# Binder design against a Petrotoga DUF402 domain-containing protein

The target is a DUF402 domain-containing protein from Petrotoga.

Target sequence: MVVIKYYNFDLKNKIEEIKTHAVDEKIQVDEIRIFENNLYGIKRKWKILSSHNSVDFIKRILCPSDNVMLTYYHDEKGEMSKYLVYIDFGKYNVDGDNIEFQDQELDLLIYNDLKYKILDMGELLKSFERKKIALSDMQKNLITLKHFINNFNYLGVIDALHLKFGTNAINWLLKNKTWVMNRT

Starting minibinder: GAEERLKEQLRELWNNPPESDEELKRQALEFIETFAAAPDADPEVVRRLRELHAESPRLVFAAVIRGLRAHPDAGIVEAVNRYLREQAQ

A model of the two together, with the target as the first chain:
Amino acid sequence: MVVIKYYNFDLKNKIEEIKTHAVDEKIQVDEIRIFENNLYGIKRKWKILSSHNSVDFIKRILCPSDNVMLTYYHDEKGEMSKYLVYIDFGKYNVDGDNIEFQDQELDLLIYNDLKYKILDMGELLKSFERKKIALSDMQKNLITLKHFINNFNYLGVIDALHLKFGTNAINWLLKNKTWVMNRT
Amino acid sequence: GAEERLKEQLRELWNNPPESDEELKRQALEFIETFAAAPDADPEVVRRLRELHAESPRLVFAAVIRGLRAHPDAGIVEAVNRYLREQAQ
């Protein structure tokens, strides 16, 4: 089953709204930052309707120009603690202080040991085949994935992230993981 | 100026990651030549960048990015100058 997830970021009222077919959650944003090249930083408390959730807060970087959203999960003792950053691929619609992001299935997951995995490429292809996403959106997502992977190969994961998003944004996003950021 | 050209070259590295060692070598040399033309480029740092290029062209970009990480409030030329001076000590 293909489930399309939508995010709406109301920058003026500091609200993140998450929608699926079955769920519509509005969450207060604690912090909004604007970085160079139209990058937006979002920090909020974790709110989820499941038991045993140890995630305290998350930080996101919204990158409309490349149709990606980065998420850091602050989880000192839970399952998300092994992840450095989760990169969602999708499509933005930016209208003034309202930013909409449609998650289009493809994900790139980076671990604390700097290994990474590409997730759900099959689901991206199914969404295209079922006409849920346009050809140009799929092409953009795959090209952007190539940029990440090739630069990870030539520069290493940490340096590649700093190259793409800038050191101010990455330091803010990964402030609680400086021990990973300082690896040579 | 030189700062804008250097920024454009880093953007190009991201958008057109080299698919061969020859292309990486070319991109790194272009960066060094643009850096060296900047009026505030330290001649000792330029020499060091050329040494890194001869050893392995990716080390040029590694030094640049790590310089920017170490000195996030500086422009590219200043950040790289400071970083490579510090590494020499």
């Amino acid at each position: 089953m293909v489930v399309i997830k939508y995010y709406n970021f109301d920058l003026k009222n500091k609200i993140e709204e998450i929608k699926t077919h079955a769920v519509d959650e509005k969450i207060q944003v604690d912090e909004i930052r604007i970085f160079e090249n139209n990058l937006y930083g979002i920090k909020r408390k974790w709110k989820i309707l499941s038991s045993h959730n140890s995630v305290d807060f998350i930080k996101r970087i919204l990158c409309p120009s490349d149709n990606v959203m980065l998420t850091y999960y602050h989880d000192e003792k839970g399952e998300m603690s092994k992840y450095l950053v989760y990169i969602d691929f999708g499509k933005y619609n930016v209208d003034g202080d309202n930013i909409e992001f449609q998650d289009q299935e493809l994900d790139l997951l980076i671990y604390n040991d700097l290994k990474y995995k590409i997730l759900d490429m099959g689901e991206l292809l199914k969404s295209f085949e079922r006409k849920k996403i346009a050809l140009s959106d799929m092409q953009k997502n795959l090209i952007t994935l190539k940029h990440f992977i090739n630069n990870f190969n030539y520069l290493g994961v940490i340096d590649a992230l700093h190259l793409k998003f800038g050191t101010n944004a990455i330091n803010w996003l990964l402030k609680n993981k400086t021990w990973v950021m300082n690896r040579t | 100026g030189a700062e804008e050209r250097l920024k454009e070259q880093l953007r190009e590295l991201w958008n057109n990651p080299p698919e061969s060692d020859e292309e990486l070598k070319r991109q790194a040399l272009e960066f060094i030549e643009t850096f060296a033309a900047a009026p505030d480029a330290d001649p000792e740092v330029v020499r060091r960048l050329r040494e890194l290029h001869a050893e392995s062209p990716r080390l040029v970009f590694a030094a640049v990015i790590r310089g920017l990480r170490a000195h996030p409030d500086a422009g590219i030329v200043e950040a790289v100058n400071r970083y490579l001076r510090e590494q020499a000590q």

All structures and effects on binding here are computed predictions, not measurements.

## N15Q/F61K

What happens when the starting binder takes N15Q in helix 1 and F61K in helix 4? Binding is predicted to weaken greatly. In the parent, meaning the best design so far, N15 makes a backbone hydrogen bond to target H147, and F61 grazes target L155. The variant has no reliable pose, so its contacts cannot be read. Placing a charge beside a leucine may be costly, but either substitution could be responsible.

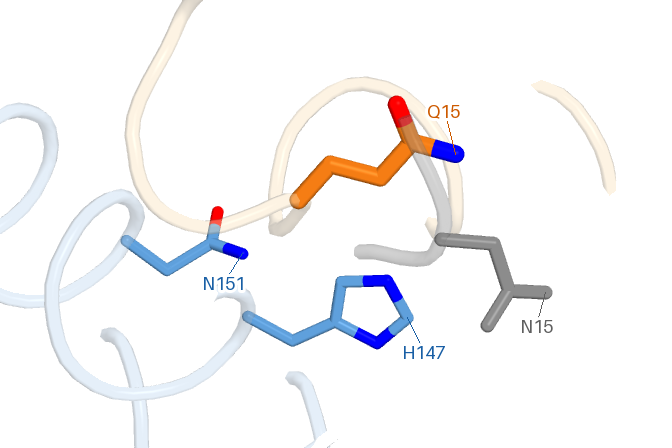
N15Q, laid onto the parent's pose near H147 and N151, with the old side chain gray, the new one orange and target residues blue. Here and below, any dashes link polar atoms that lie close in one sampled model; the text goes by what most predictions agree on, which may be fewer bonds.

## L24S/P57A

How does the binder fare with L24S in helix 2 and P57A in helix 4? The modelled interaction gets much stronger, and this variant becomes the parent. L24 rested against target Y154, and S24 keeps that contact while adding a hydrogen bond. A57 brushes the same tyrosine, where proline had no lasting contact. Binder F61 also settles against Y154, while P17 loses target H147. A small hydroxyl side chain plausibly suits a tyrosine, which offers both a ring and a polar group, though the two substitutions cannot be credited separately.

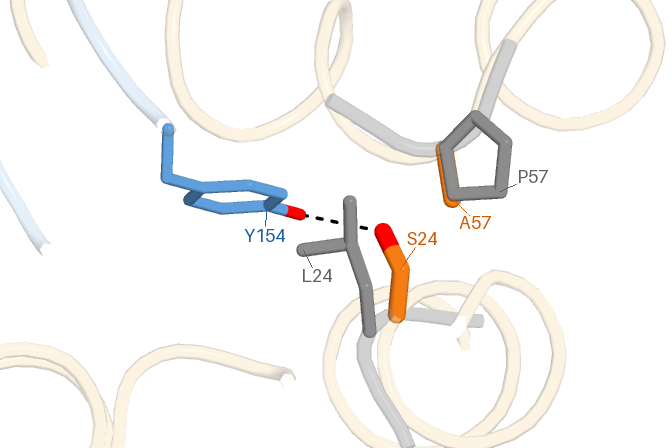
L24S/P57A with target Y154.

## P18A/R58N/F61Y

Does it help to combine P18A, in the loop after helix 1, with R58N/F61Y in helix 4? It is predicted to impair binding. All three original residues lie against target Y154. N58 and Y61 stay there, and N58 adds a hydrogen bond to its backbone. However, A18 loses contact and binder S24 loses its hydrogen bond, so the new bond may not repay the disturbance around the ring.

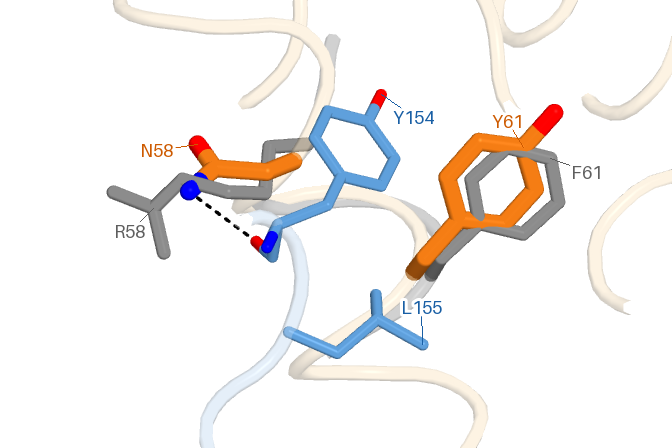
R58N/F61Y with target Y154 and L155.

## L13S/R58K/R69M

What about L13S in helix 1 with R58K/R69M in helix 4? This variant is predicted to bind far worse. L13 sat against target Y154 and L163, whereas serine only skims N151 and L163. K58 still meets Y154. R69 formed a salt bridge with target D159 and a hydrogen bond to the M181 backbone, and uncharged methionine makes neither, resting on H162 and T167. Binder F61 and I65 also lose target Y154 and L155, respectively. Both hydrophobic and polar losses probably contribute.

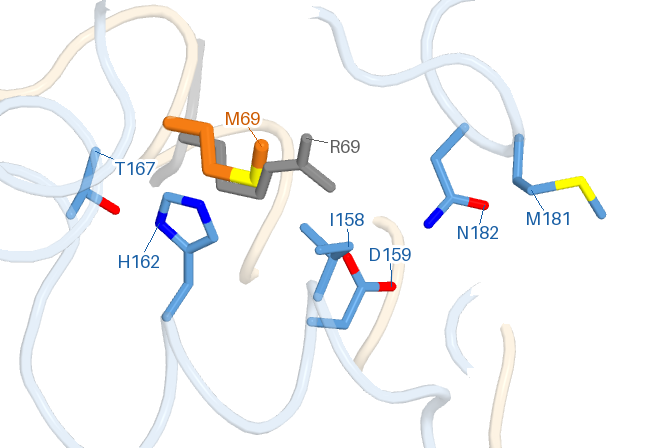
R69M with target residues including D159, H162, T167 and M181.

## R66I/L68R/D73E

What follows from R66I/L68R in helix 4 and D73E in the next loop? The modelled interaction gets weaker. Isoleucine cannot maintain the salt bridge from R66 to target D159, and binder R69 loses its bond to the target's M181 backbone while gaining contact with T167. Position 68 stays marginal to T167, and E73 gives up a faint contact with target N168. The lost charge pair is a likely cause.

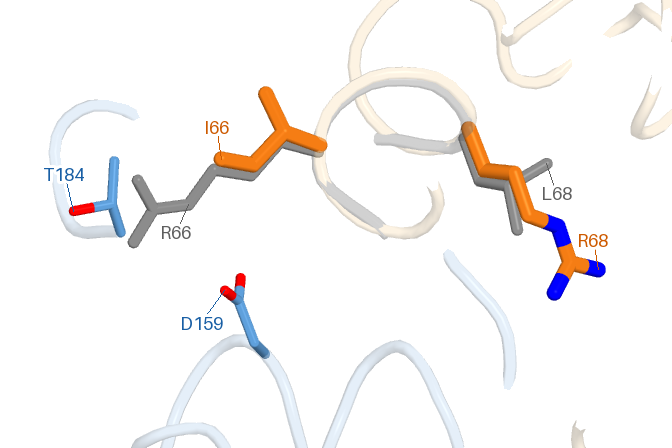
R66I/L68R with target D159 and T184.

## P18L/L68R

How do the loop substitution P18L and the helix 4 substitution L68R perform together? They are predicted to weaken binding. Leucine touches target Y154 as proline did, and R68 only grazes target T167. Binder R58 gains a backbone hydrogen bond to Y154, but S24 no longer nestles against it. Proline's rigid ring may help organize this corner, although R68 could also carry a cost.

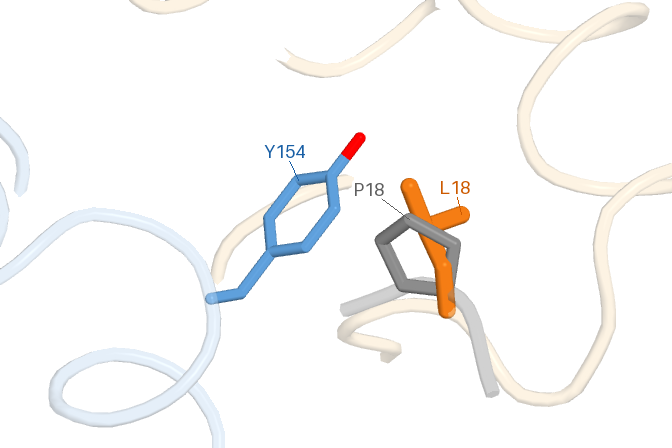
P18L with target Y154.

## I65F/R69E

What does I65F/R69E do in helix 4? The variant is predicted to bind worse. I65 lay against target L155 and D159, while the larger phenylalanine meets D159, H162 and L163. E69 trades arginine's links to target D159, H162 and M181 for a salt bridge with R183. Binder F61 picks up target L155, and L68 replaces P72 against target T167. An acidic side chain near D159 may be unfavorable even when it finds another partner.

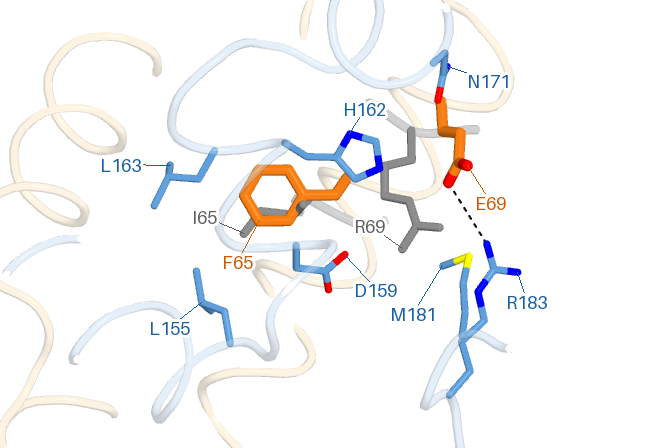
I65F/R69E with target residues including L155, D159, H162, L163 and R183.

## L10I/W14E/I65N

What comes of L10I/W14E in helix 1 together with I65N in helix 4? Predicted binding weakens sharply, and the variant cannot be placed with confidence. In the parent, L10 touches target L163 and I65 touches L155 and D159. W14 fills a site lined by target H147, F148, N151, A160, L163 and K164. Putting charged and polar groups in place of W14 and I65 probably removes much of the hydrophobic contact.

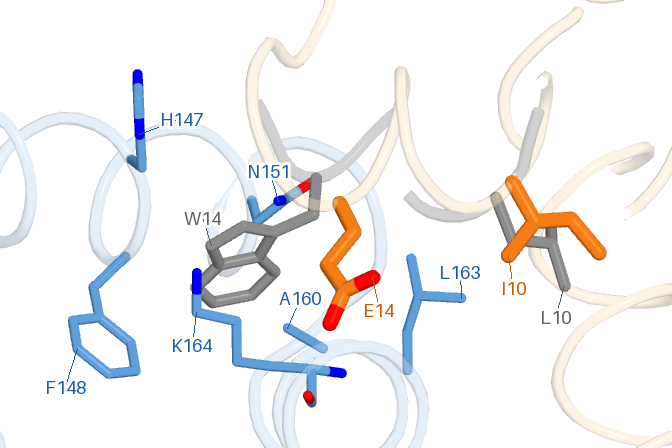
L10I/W14E with target residues including F148, N151, A160 and L163.

## E44A/L68Q/R85E

What is the effect of E44A, L68Q and R85E, in helices 3, 4 and 5? They are predicted to improve binding, and all three pass into the new parent. Positions 44 and 85 have no persistent target contact before or after, and Q68 brushes target T167 as leucine did. The contacts do not explain the gain.

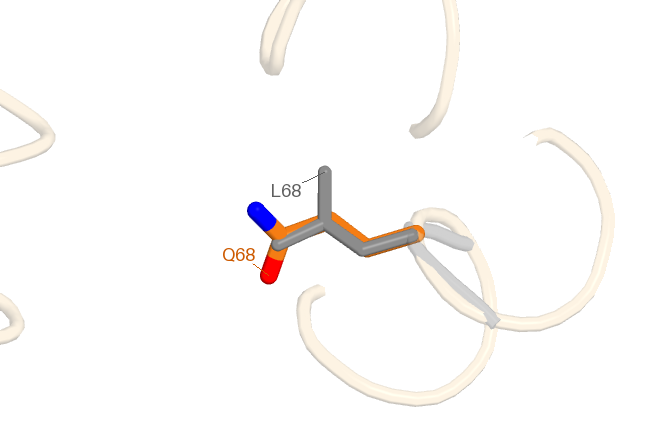
L68Q, with no target residue near enough to be drawn.

## R58E/R66L

How does helix 4 respond to R58E/R66L? The modelled interaction gets far weaker. E58 still lies against target Y154, but L66 loses the salt bridge to target D159. As in the R66I variant, binder R69 gains target T167 and loses the M181 backbone. This suggests that R66 helps position its fellow arginine, though the charge reversal at 58 may add to the cost.

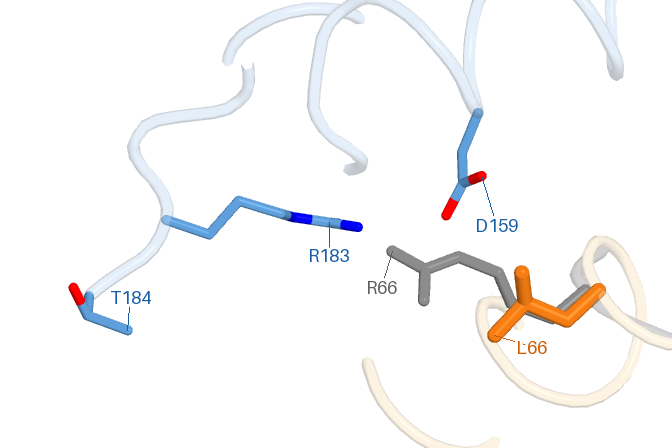
R66L with target D159, R183 and T184.

## L13M/Q68R

Where does L13M in helix 1, paired with Q68R in helix 4, lead? It is predicted to impair binding. Methionine meets target L155 instead of Y154 and L163, and neighboring binder W14 also loses L163. R68 only skims target L163 and T167. Leucine's branched shape may fit better at 13. Every variant with R68 so far is also predicted to bind worse, but none tests it alone.

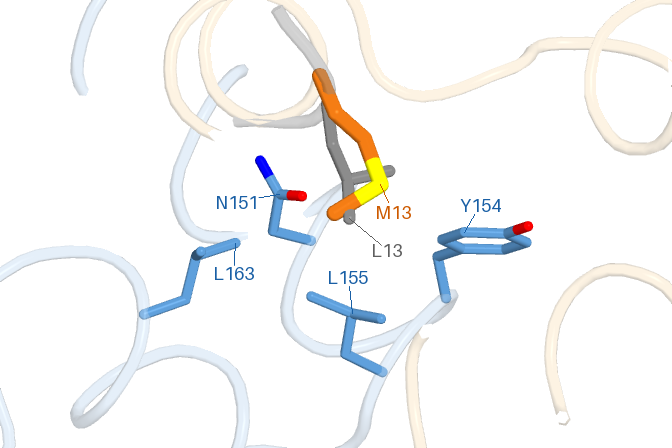
L13M with target N151, Y154, L155 and L163.

## W14Q/R69Q

What if glutamine enters helices 1 and 4, as W14Q/R69Q? The result is predicted to bind much worse. Q14 keeps the backbone hydrogen bond to target N151 and still reaches L163 and K164, but loses H147, F148 and A160. Q69 hydrogen bonds to target D159 and R183 and stays beside H162, without the salt bridge or the bonds to H162 and M181. Hydrogen bonds alone seem a poor replacement for a broad ring and a positive charge.

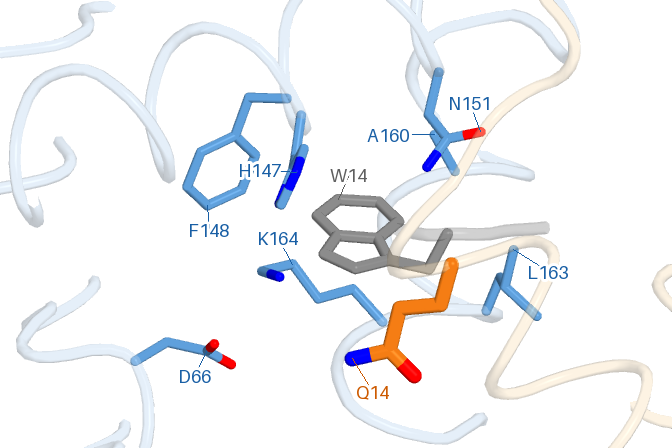
W14Q with target residues including H147, F148, N151, A160, L163 and K164.

## L10I/R66K/P72T

What results from L10I in helix 1, R66K in helix 4 and P72T in the following loop? Together they are predicted to weaken binding greatly. I10 and T72 retain their contacts with target L163 and T167, respectively. K66, although still positive, loses the salt bridge to target D159. Binder R69 again gains target T167, while losing its hydrogen bonds to H162 and M181. Arginine's reach and branched, charged tip may matter at 66 beyond charge alone.

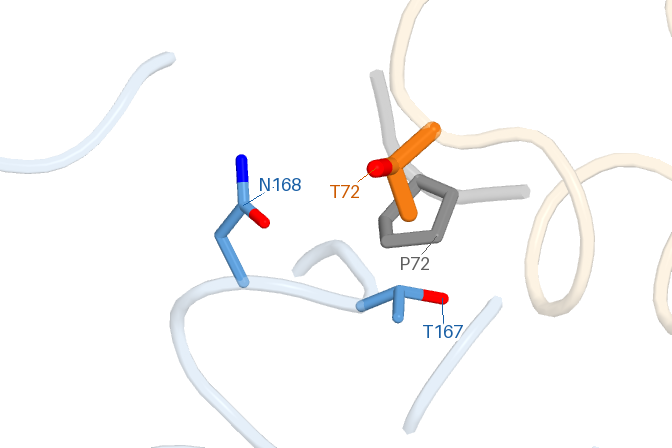
P72T with target T167 and N168.

## L13K/I65H/R69Y

How do L13K in helix 1 and I65H/R69Y in helix 4 work out? The modelled interaction gets much weaker, with no dependable docking arrangement. In the parent, L13 and I65 together cover target Y154, L155 and L163, and R69 pairs with target D159. Making the first two polar while removing the third's charge probably undermines both kinds of contact.

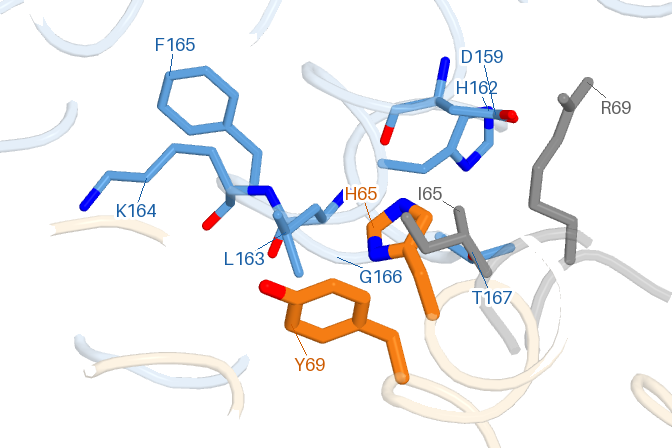
I65H/R69Y, laid onto the parent's pose near target residues including D159, H162, L163 and T167.

## W14L/R58M/P72T

What does the binder make of W14L in helix 1, R58M in helix 4 and the loop substitution P72T? It is predicted to bind far worse, and its position on the target becomes uncertain. The parent's W14 spans the site between target F148 and L163, while R58 touches target Y154 and P72 touches T167. Leucine is hydrophobic but may be too small to replace tryptophan, though the other substitutions could share the blame.

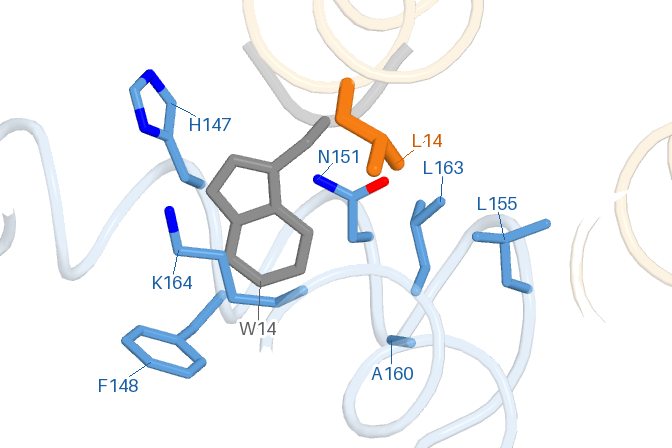
W14L, laid onto the parent's pose near target residues including F148, N151, A160 and L163.

## What the target wants from a binder

The best design carries L24S/E44A/P57A/L68Q/R85E. It has a confidently modelled interface and is predicted to bind far better than the starting binder.

Final sequence: GAEERLKEQLRELWNNPPESDEESKRQALEFIETFAAAPDADPAVVRRLRELHAESARLVFAAVIRGQRAHPDAGIVEAVNRYLEEQAQ

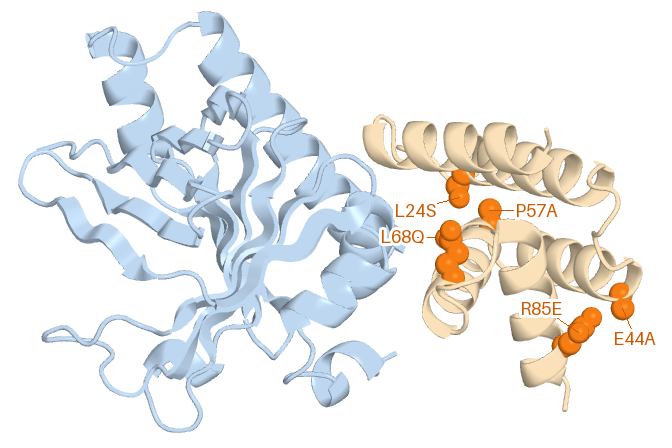
The final complex, with the target pale blue, the binder pale orange and side chains that differ from the start shown as orange spheres.

Every trial changes several positions, so the preferences at each are inferences. The predictions favor a large aromatic side chain, tryptophan, at binder position 14, set among target H147, F148, N151, A160, L163 and K164. Beside it, they favor branched hydrophobic residues, with binder L10, L13 and I65 all meeting target L163.

Around target Y154, the favored arrangement combines a small hydrogen-bonding serine at binder position 24 with P18, R58 and F61, and alanine nearby at 57. At target D159, the predictions favor arginine at both binder positions 66 and 69, with R69 also bonding to target H162 and the M181 backbone.

They argue against shrinking W14, putting polar residues at 13 or 65, and disturbing the fit around target Y154. Arginine at 68 also looks best avoided, as does replacing either arginine that faces target D159, even with lysine at 66.